# Substitutions in a nanobody against HypA

The target is the hydrogenase maturation factor HypA from the Bacteroidota/Chlorobiota group.

Target sequence: MHELSIVLNIIDIAESEAVKAGAVAVKRIELDIGKLSTVEPMAFDFAWKQAVRSTMLEHAERVTNYVSGKGRCTECGTVFGMNELYDPCPACGSFLSEVIEGRELQVKSINIDS

Starting nanobody, numbered sequentially along the chain: QVQLVESGGGMVQPGGSLRLSCAASGFTLGDHSMSWVRRAPGKGPEWVSTIWRESGRTSYAESVEGRFTISRDNAKNTLYLQMNSLKPEDTALYYCAKTEIEGLRVTGLYWGQGTQVTVSS

Modelled complex:
């Protein structure tokens, strides 16, 4: 469900933008998917392959950027890499952090021409 | 307030047909991509079909292609799924879904309550 919902939304966004631009097909699409978004790459790839058939994206090159997690400790201000949403601050051990990168779910760019 | 109400489910023998309806309110159905998704007992959700808002194209899962047809009637603000040549494997709770979009950001799907389809002898 999670990966399918994301795929359907992405295709919808991309087709809407391509039609507004007067295109009949998308050549390339670039996505930002945060590693903390809990999207499984293999499940995403499977859902994508199924859902893009008969769409403007059927033959598009897909580039997916998996964005690493980054947090800022609210106790000591340390900026650190996060592999999971509740990783503790490496400087002070606090679990209180603000996620500043790694939750992206968006279309970064669409190419409708060569 | 967005609402999606599915109907038309029921019991049918293998080889039979049903037409599912999804009445939409709170938005103009024709301005949005609309999908059918089903959930069989003990299984996760399975994408069935989508009608795409801008292109008007339709897409189908391989398991239903050639047997199911998605359509809409914008005057009635209603989405349909015509299901022919039904098989026991099509037994599921069928949901109508609407995309939620904010610019280039993914915001999710809105789901109806579902309608049960049971295909058995």
């Amino acid at each position: 469900m999670h990966e399918l919902s994301i795929v359907l939304n992405i295709i919808d966004i991309a087709e809407s933008e391509a039609v507004k631009a007067g295109a009949v097909a998308v050549k390339r699409i670039e996505l930002d998917i945060g590693k903390l978004s809990t999207v499984e790459p293999m499940a995403f790839d499977f859902a994508w392959k199924q859902a893009v058939r008969s769409t403007m994206l059927e033959h598009a090159e897909r580039v997916t950027n998996y964005v690493s997690g980054k947090g800022r400790c609210t106790e000591c201000g340390t900026v650190f890499g996060m592999n999971e949403l509740y990783d503790p601050c490496p400087a002070c051990g606090s679990f209180l952090s603000e996620v500043i990168e790694g939750r992206e779910l968006q279309v970064k760019s669409i190419n409708i021409d060569s | 307030q967005v609402q999606l109400v599915e109907s038309g489910g029921g019991m049918v023998q293998p080889g039979g047909s049903l037409r599912l309806s999804c009445a939409a309110s709170g938005f103009t159905l024709g301005d949005h991509s609309m999908s059918w998704v089903r959930r069989a007992p003990g299984k996760g959700p399975e994408w069935v079909s989508t009608i795409w808002r801008e292109s008007g194209r339709t897409s189908y899962a391989e398991s239903v292609e050639g047997r199911f047809t998605i359509s809409r009637d914008n005057a009635k603000n209603t989405l349909y799924l015509q299901m022919n040549s039904l098989k026991p494997e099509d037994t599921a709770l069928y949901y109508c879904a609407k995309t939620e979009i904010e610019g280039l950001r993914v915001t999710g799907l809105y789901w109806g309550q579902g309608t049960q389809v049971t295909v058995s002898s």

Every structure and effect described here is a computer prediction, untested by experiment.

Variant 1. We begin with threonine in place of Glu54, a CDR2 residue that rests against the target's Glu15, Ser16 and Val19. The substitution is predicted to be neutral, so the starting sequence remains our working design. Threonine keeps those neighbours and hydrogen-bonds to Glu15, which suggests that a shorter polar side chain can do the same job.

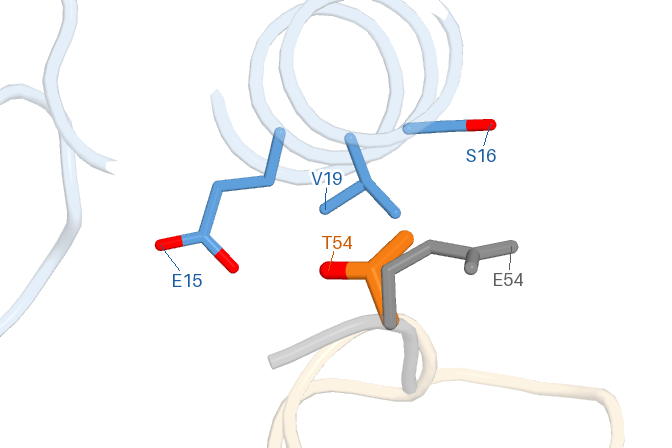
Threonine in place of Glu54 beside target Glu15, Ser16 and Val19, with the old side chain gray, the new one orange and the target's residues blue. These views use one predicted model apiece and draw its polar contacts as dashes; some don't hold up in repeat predictions, and the text doesn't count them.

Variant 2. In CDR1 we have asparagine in place of Ser33, which touches and hydrogen-bonds to Asp12 on a target helix. The predicted effect is strongly negative, and serine stays. The complex cannot be modelled reliably, so we can only infer that the space beside Asp12 suits a smaller side chain.

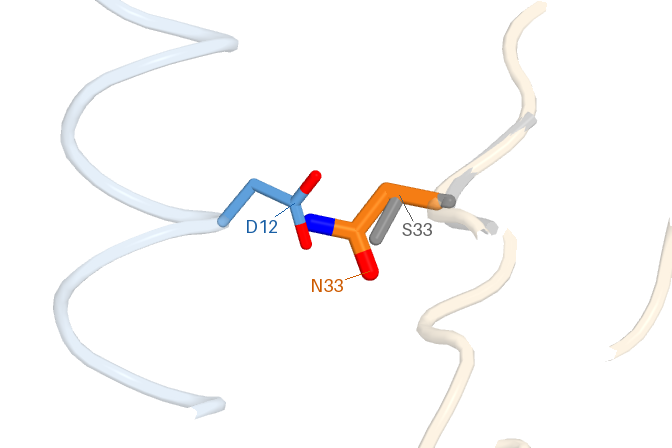
Asparagine in place of Ser33, overlaid on the working design's pose, with target Asp12.

Variant 3. Next comes leucine in place of Ser59, a CDR2 residue hydrogen-bonded to the backbone of target Arg53. This is predicted to be very harmful, and we set it aside. There is no dependable structure to inspect, but leucine lacks the hydroxyl for that bond, and its bulk may add to the cost.

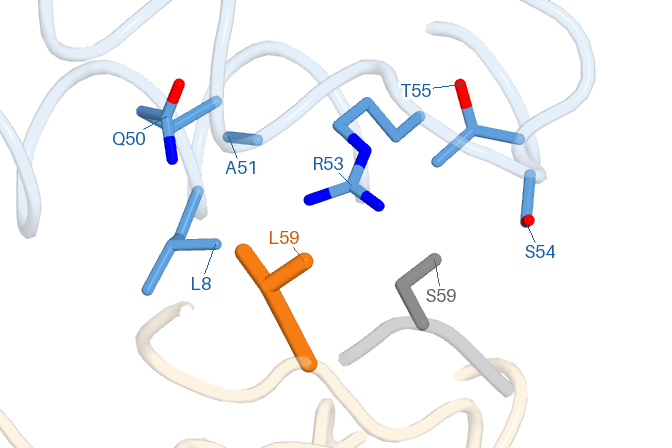
Leucine in place of Ser59, near target Gln50, Ala51, Arg53 and Ser54.

Variant 4. CDR3 takes leucine in place of Arg105 and leucine in place of Gly108. The arginine only grazes target Ile13, Leu105 and Gln106, while the glycine's backbone hydrogen-bonds to target Asn9. Together they are predicted to be highly deleterious, and neither is kept. The binder's placement becomes uncertain, and we cannot say which substitution is responsible.

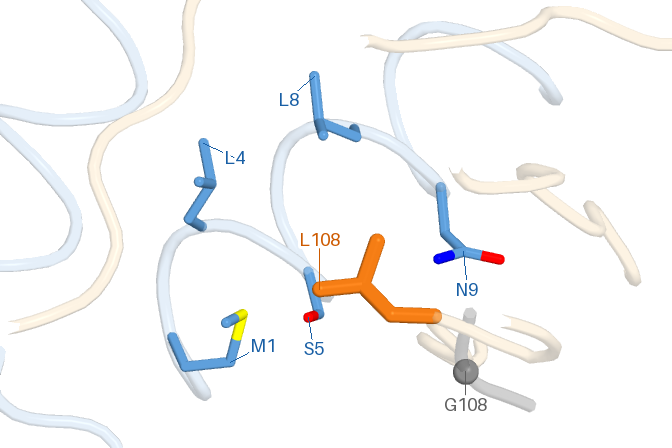
Leucine in place of Gly108, overlaid on the working design's pose, near target Ser5, Leu8 and Asn9.

Variant 5. Now consider alanine in place of Trp52, whose rings reach from CDR2 across target Leu8, Ile11, Asp12, Glu15 and Thr55. The predicted effect is negative, so tryptophan remains. No trustworthy arrangement emerges, but a methyl group presumably leaves bare much of the surface that the rings cover.

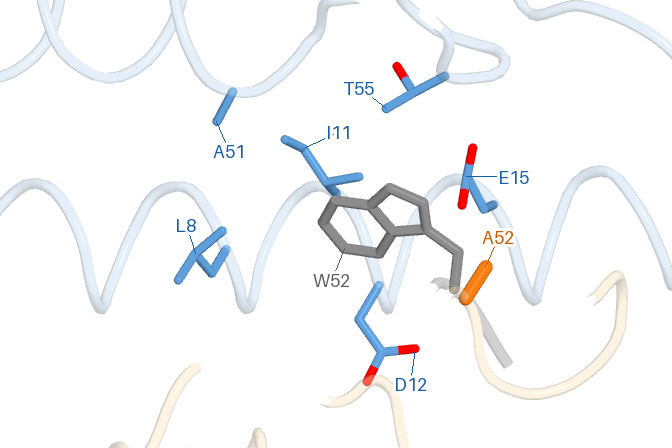
Alanine in place of Trp52, facing target Leu8, Ile11, Asp12, Glu15 and Thr55.

Variant 6. Asparagine in place of Ser33, the partner of target Asp12, returns alongside glutamate in place of Leu104. That CDR3 leucine lies against target Glu17 and shares a backbone hydrogen bond with target Val107. The pair is predicted to be very harmful and is dropped, with no reliable model of its contacts. Glutamate might repel Glu17, but the asparagine alone already carries a large penalty.

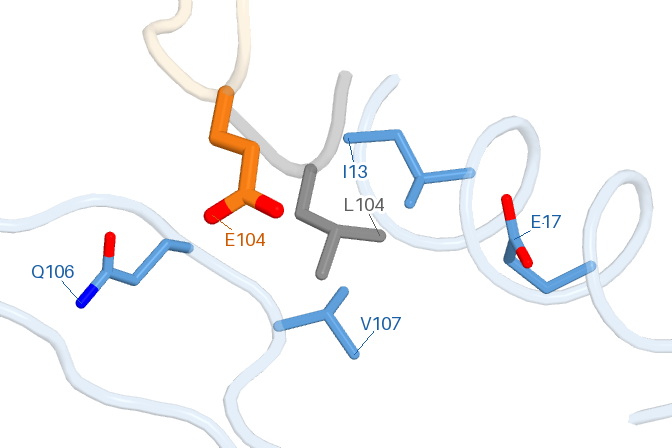
Glutamate in place of Leu104, with target Ile13, Glu17, Gln106 and Val107.

Variant 7. Here we have histidine in place of Thr99, a CDR3 residue that touches target Asn9 and Asp12 and hydrogen-bonds to the latter. It is predicted to be beneficial, and His99 enters the working design. Histidine keeps the bond to Asp12 and reaches target Leu8, so its ring may fill the site better while remaining polar. Elsewhere, binder Glu54 gains a hydrogen bond to target Ser16, and the backbone of binder Glu100 gains one to Asn9. In exchange, Asp12 loses its packing against binder Ser33 and its salt bridge with binder Arg53.

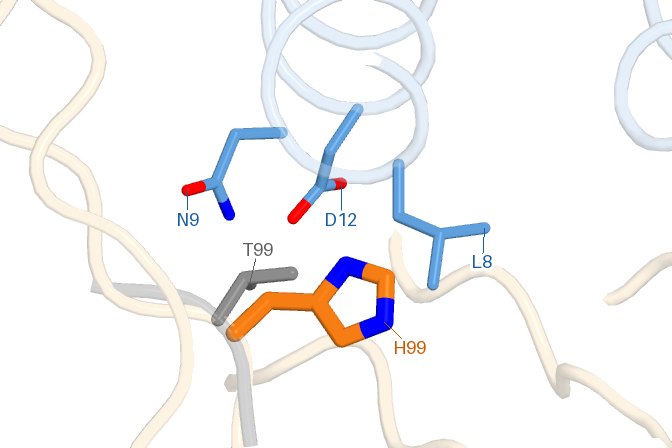
Histidine in place of Thr99, beside target Leu8, Asn9 and Asp12.

Variant 8. Back in CDR1, we take serine in place of Gly30, which has no consistent contact with the target. This is predicted to be harmless, though it earns no place in the working design. Serine finds no steady partner either, which probably explains the indifference.

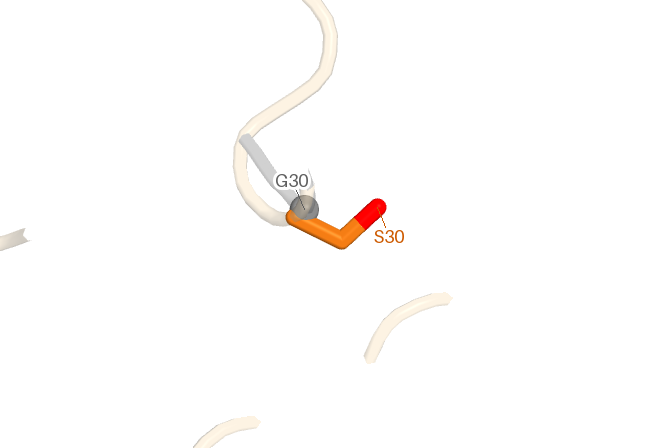
Serine in place of Gly30, with no target residue near enough to draw.

Variant 9. Serine in place of Thr58 removes a methyl group from a CDR2 residue that just brushes target Ser54. The predicted effect is neutral, and threonine stays. Serine makes no lasting contact, although the binder's framework Tyr95 now meets target Met1. The methyl group seems to contribute little.

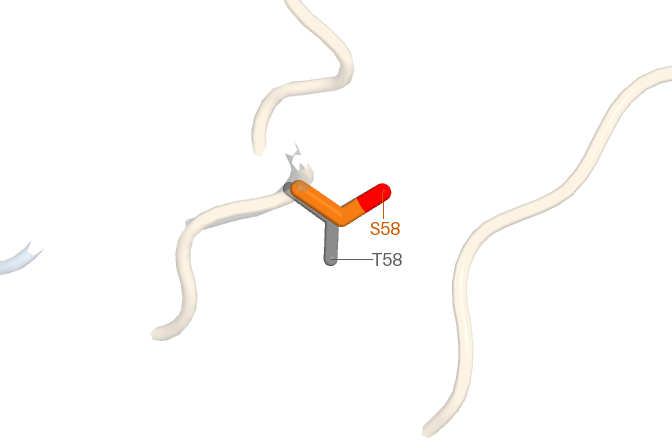
Serine in place of Thr58, with no target residue within drawing range.

Variant 10. We turn to arginine in place of Gly108, whose backbone hydrogen-bonds to target Asn9. The substitution is predicted to be neutral and is not carried forward. That bond disappears, and arginine settles on no target residue. Apparently the bond is dispensable in this design, and the position can accommodate a long polar side chain.

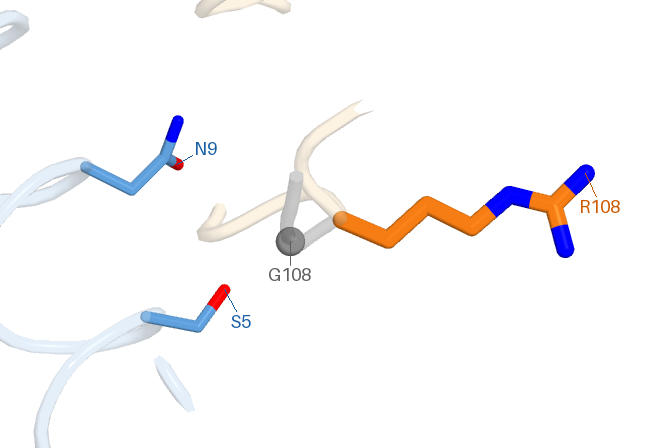
Arginine in place of Gly108, near target Ser5 and Asn9.

Variant 11. This variant has leucine in place of Val106. The CDR3 valine nestles among Ile6, Asn9 and Ile10 on the target's helix and Leu105 on a target strand, pairing with that leucine backbone to backbone. The predicted effect is negative, so we keep valine. Of those contacts, only the packing against Leu105 survives. Binder Leu104 also leaves target Glu17, though binder Arg53 regains its salt bridge to target Asp12. The longer side chain probably fits poorly between helix and strand.

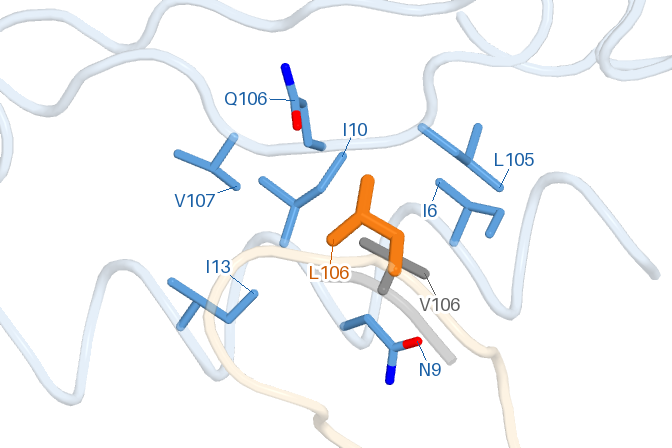
Leucine in place of Val106, among target Ile6, Asn9, Ile10 and Leu105.

Variant 12. Now we see aspartate in place of Ser33, which still hydrogen-bonds to target Asp12. It is predicted to be severely deleterious and is discarded. The new carboxylate sits against Asp12, like charge beside like charge. Binder Glu54 loses its bond to target Ser16, and contacts gained by binder Trp52, Arg53 and Ser59 do not compensate. Repulsion is a likely cause, but uncharged asparagine also fares badly here, so size may matter too.

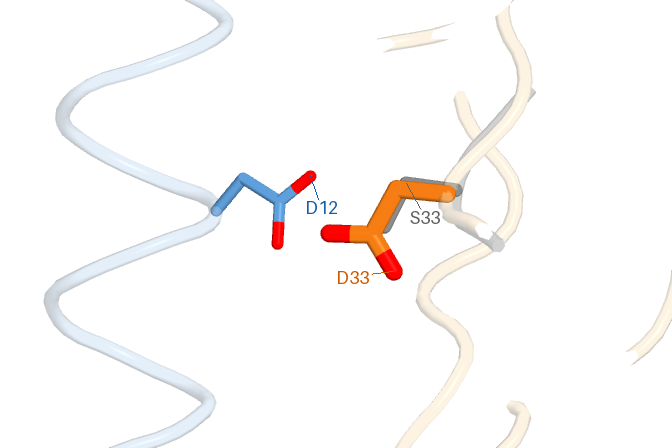
Aspartate in place of Ser33, next to target Asp12.

Variant 13. With asparagine in place of Gly108, we revisit the backbone hydrogen bond to target Asn9. This is predicted to be harmless, and the working design stands. Like arginine, asparagine gives up the bond and makes no stable contact. Glycine thus looks optional here, although that does not tell us how leucine alone would behave.

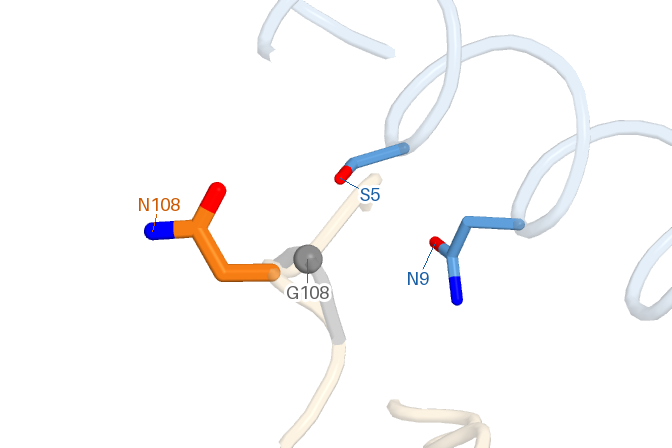
Asparagine in place of Gly108, near target Ser5 and Asn9.

Variant 14. Elsewhere in CDR3 we have valine in place of Gly103, which only skims target Ile13. The substitution is predicted to be harmful, and glycine is retained. Valine has no steady target contact, and the losses appear at other positions. Binder Leu104 loses its backbone bond to target Val107, binder Val106 its contact with target Ile10, and binder Glu54 its bond to target Ser16. Glycine may permit a loop shape that a branched residue resists.

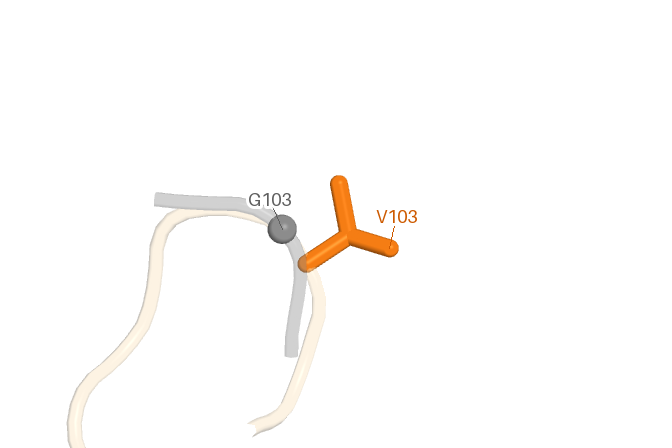
Valine in place of Gly103, with no target residue close enough to show.

Variant 15. Threonine in place of Ser55 in CDR2 comes with valine in place of Ile101 in CDR3. The serine hydrogen-bonds to target Glu15, and the isoleucine leans on target Asp12 and Ile13. The predicted effect is positive, and both join the working design. Threonine trades the hydrogen bond for contact with target Met56, while valine keeps isoleucine's neighbours and adds target Asn9. Binder Glu62 gains a backbone hydrogen bond to target Gln50, and binder Leu109 reaches target Leu8. Meanwhile, binder Trp52, Glu54 and Leu104 lose their links to target Asp12, Val19 and Val107, respectively. Better overall packing may explain the gain, but neither substitution can be credited alone.

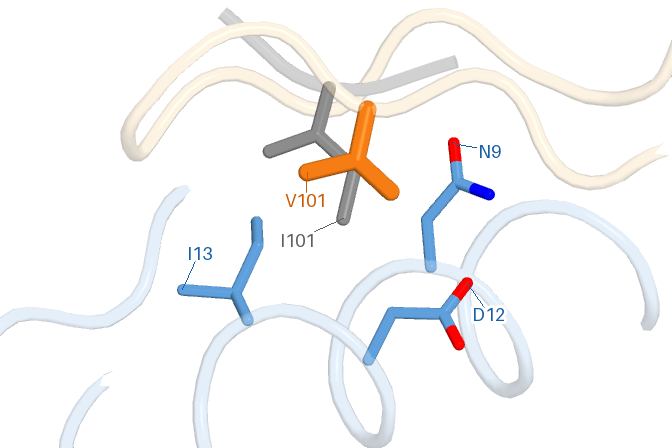
Valine in place of Ile101, beside target Asn9, Asp12 and Ile13.

Variant 16. Take leucine in place of Glu54, which now touches target Glu15 and Ser16 and hydrogen-bonds to the serine. This is predicted to be deleterious, so glutamate stays. Leucine lies against target Ser16 and Val19 without a hydrogen bond, and binder Trp52 regains contact with target Asp12. Given that threonine is tolerated in the starting design, the position seems to prefer polarity without needing a charge.

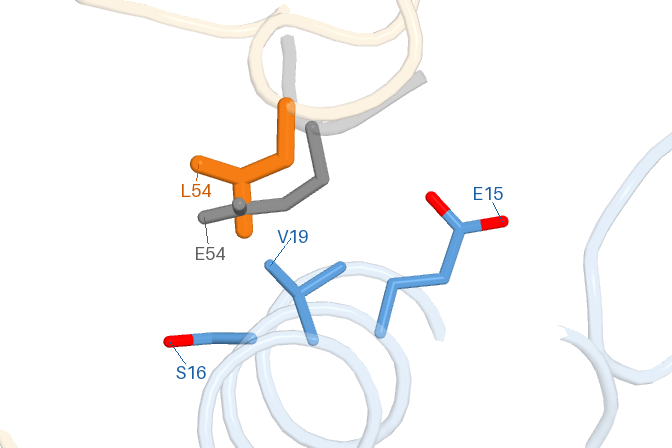
Leucine in place of Glu54, with target Glu15, Ser16 and Val19.

Variant 17. Here leucine in place of Trp52 accompanies tryptophan in place of Gly103. Trp52 covers target Leu8, Ile11 and Thr55, whereas Gly103 hardly reaches target Ile13. The predicted effect is strongly negative, and both are left behind. The modelled complex is too uncertain to interpret. Lost aromatic surface and a strained loop are both plausible, since each position is sensitive to another substitution on its own.

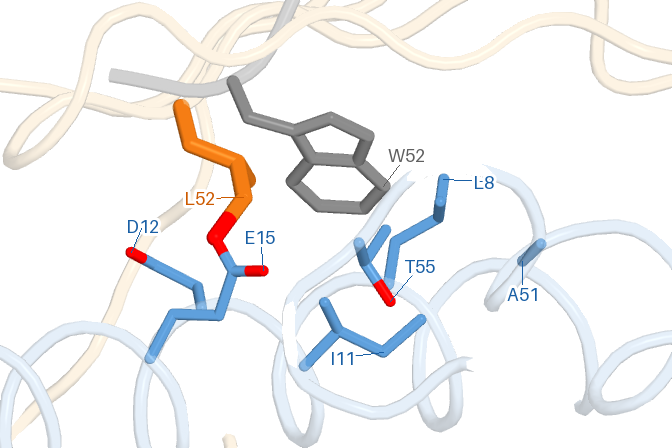
Leucine in place of Trp52, facing target Leu8, Ile11 and Thr55.

Variant 18. We come to tyrosine in place of His99, which contacts target Leu8 and Asp12 and hydrogen-bonds to the aspartate. It is predicted to be very harmful, and histidine remains. Tyrosine presses against target Leu8, Asn9 and Asp12 but makes no such bond. Although CDR2 regains some contacts, binder Val101 parts from Asp12 and binder Thr107 loses its backbone bond to Asn9. Threonine and histidine both bond to Asp12, so the larger ring probably misplaces its polar group and disturbs its neighbours.

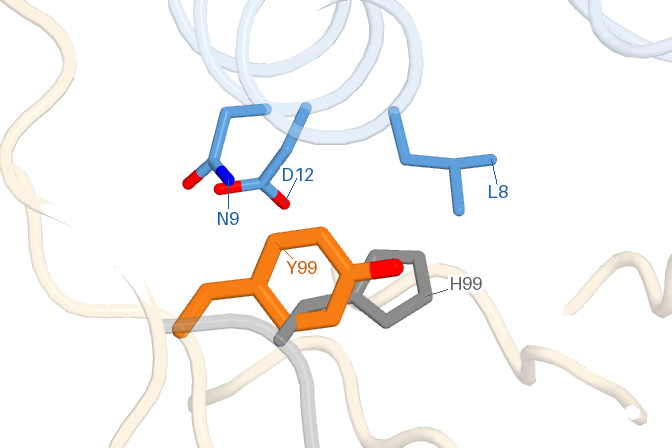
Tyrosine in place of His99, beside target Leu8, Asn9 and Asp12.

Variant 19. Glycine in place of Thr107 removes the side chain from a CDR3 residue whose backbone hydrogen-bonds to target Asn9. This is predicted to be helpful, and the working design adopts it. The bond persists, and binder Trp52 again touches target Asp12. These contacts hardly explain the gain, though glycine may let the loop settle more comfortably.

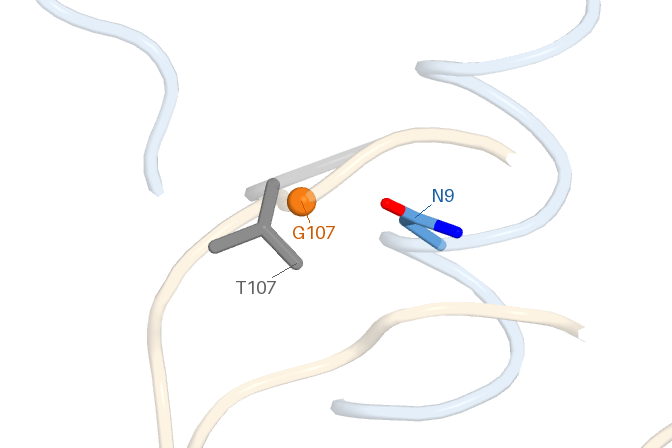
Glycine in place of Thr107, next to target Asn9.

The best design overall is variant 19, with threonine in place of Ser55, histidine in place of Thr99, valine in place of Ile101 and glycine in place of Thr107. Relative to the start, their combined predicted effect is strongly positive, and the interface is modelled with confidence.

Final sequence: QVQLVESGGGMVQPGGSLRLSCAASGFTLGDHSMSWVRRAPGKGPEWVSTIWRETGRTSYAESVEGRFTISRDNAKNTLYLQMNSLKPEDTALYYCAKHEVEGLRVGGLYWGQGTQVTVSS

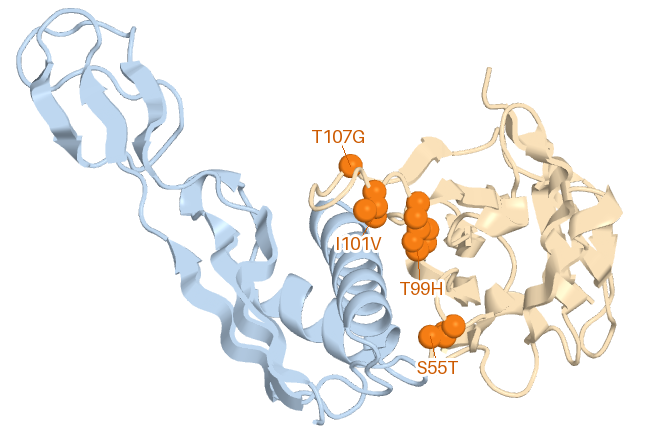
The whole final complex, with the target pale blue, the binder pale orange and the side chains that differ from the start as orange spheres.

So what does HypA want from a binder? The predictions favor a close fit along the target helix bearing Leu8, Asn9 and Asp12. At Asp12 they favor hydrogen-bonding partners of suitable size: serine at binder position 33 and histidine at 99. Beside these, binder Trp52 supplies a broad aromatic face to target Leu8 and Ile11, and the compact binder Val106 bridges the helix and target Leu105.

Around that core, the predictions favor a polar residue at binder position 54, serine at 59 for the backbone of target Arg53, glycines at 103 and 107, and binder Thr55 and Val101 taken as a pair. The framework also takes part, though no variant tests it: Trp47 covers target Leu4 and Leu8, Pro45 and Trp111 meet target Met1, and Glu65 forms a salt bridge with target Arg53.

Binder positions 30, 58 and 108 tolerate the single substitutions tried. The predictions argue against a larger or acidic residue at 33, tyrosine at 99, a shrunken side chain at 52, valine at 103, and leucine at 54, 59 or 106. On this surface, they favor matched shape and well-placed hydrogen bonds over added hydrophobic bulk.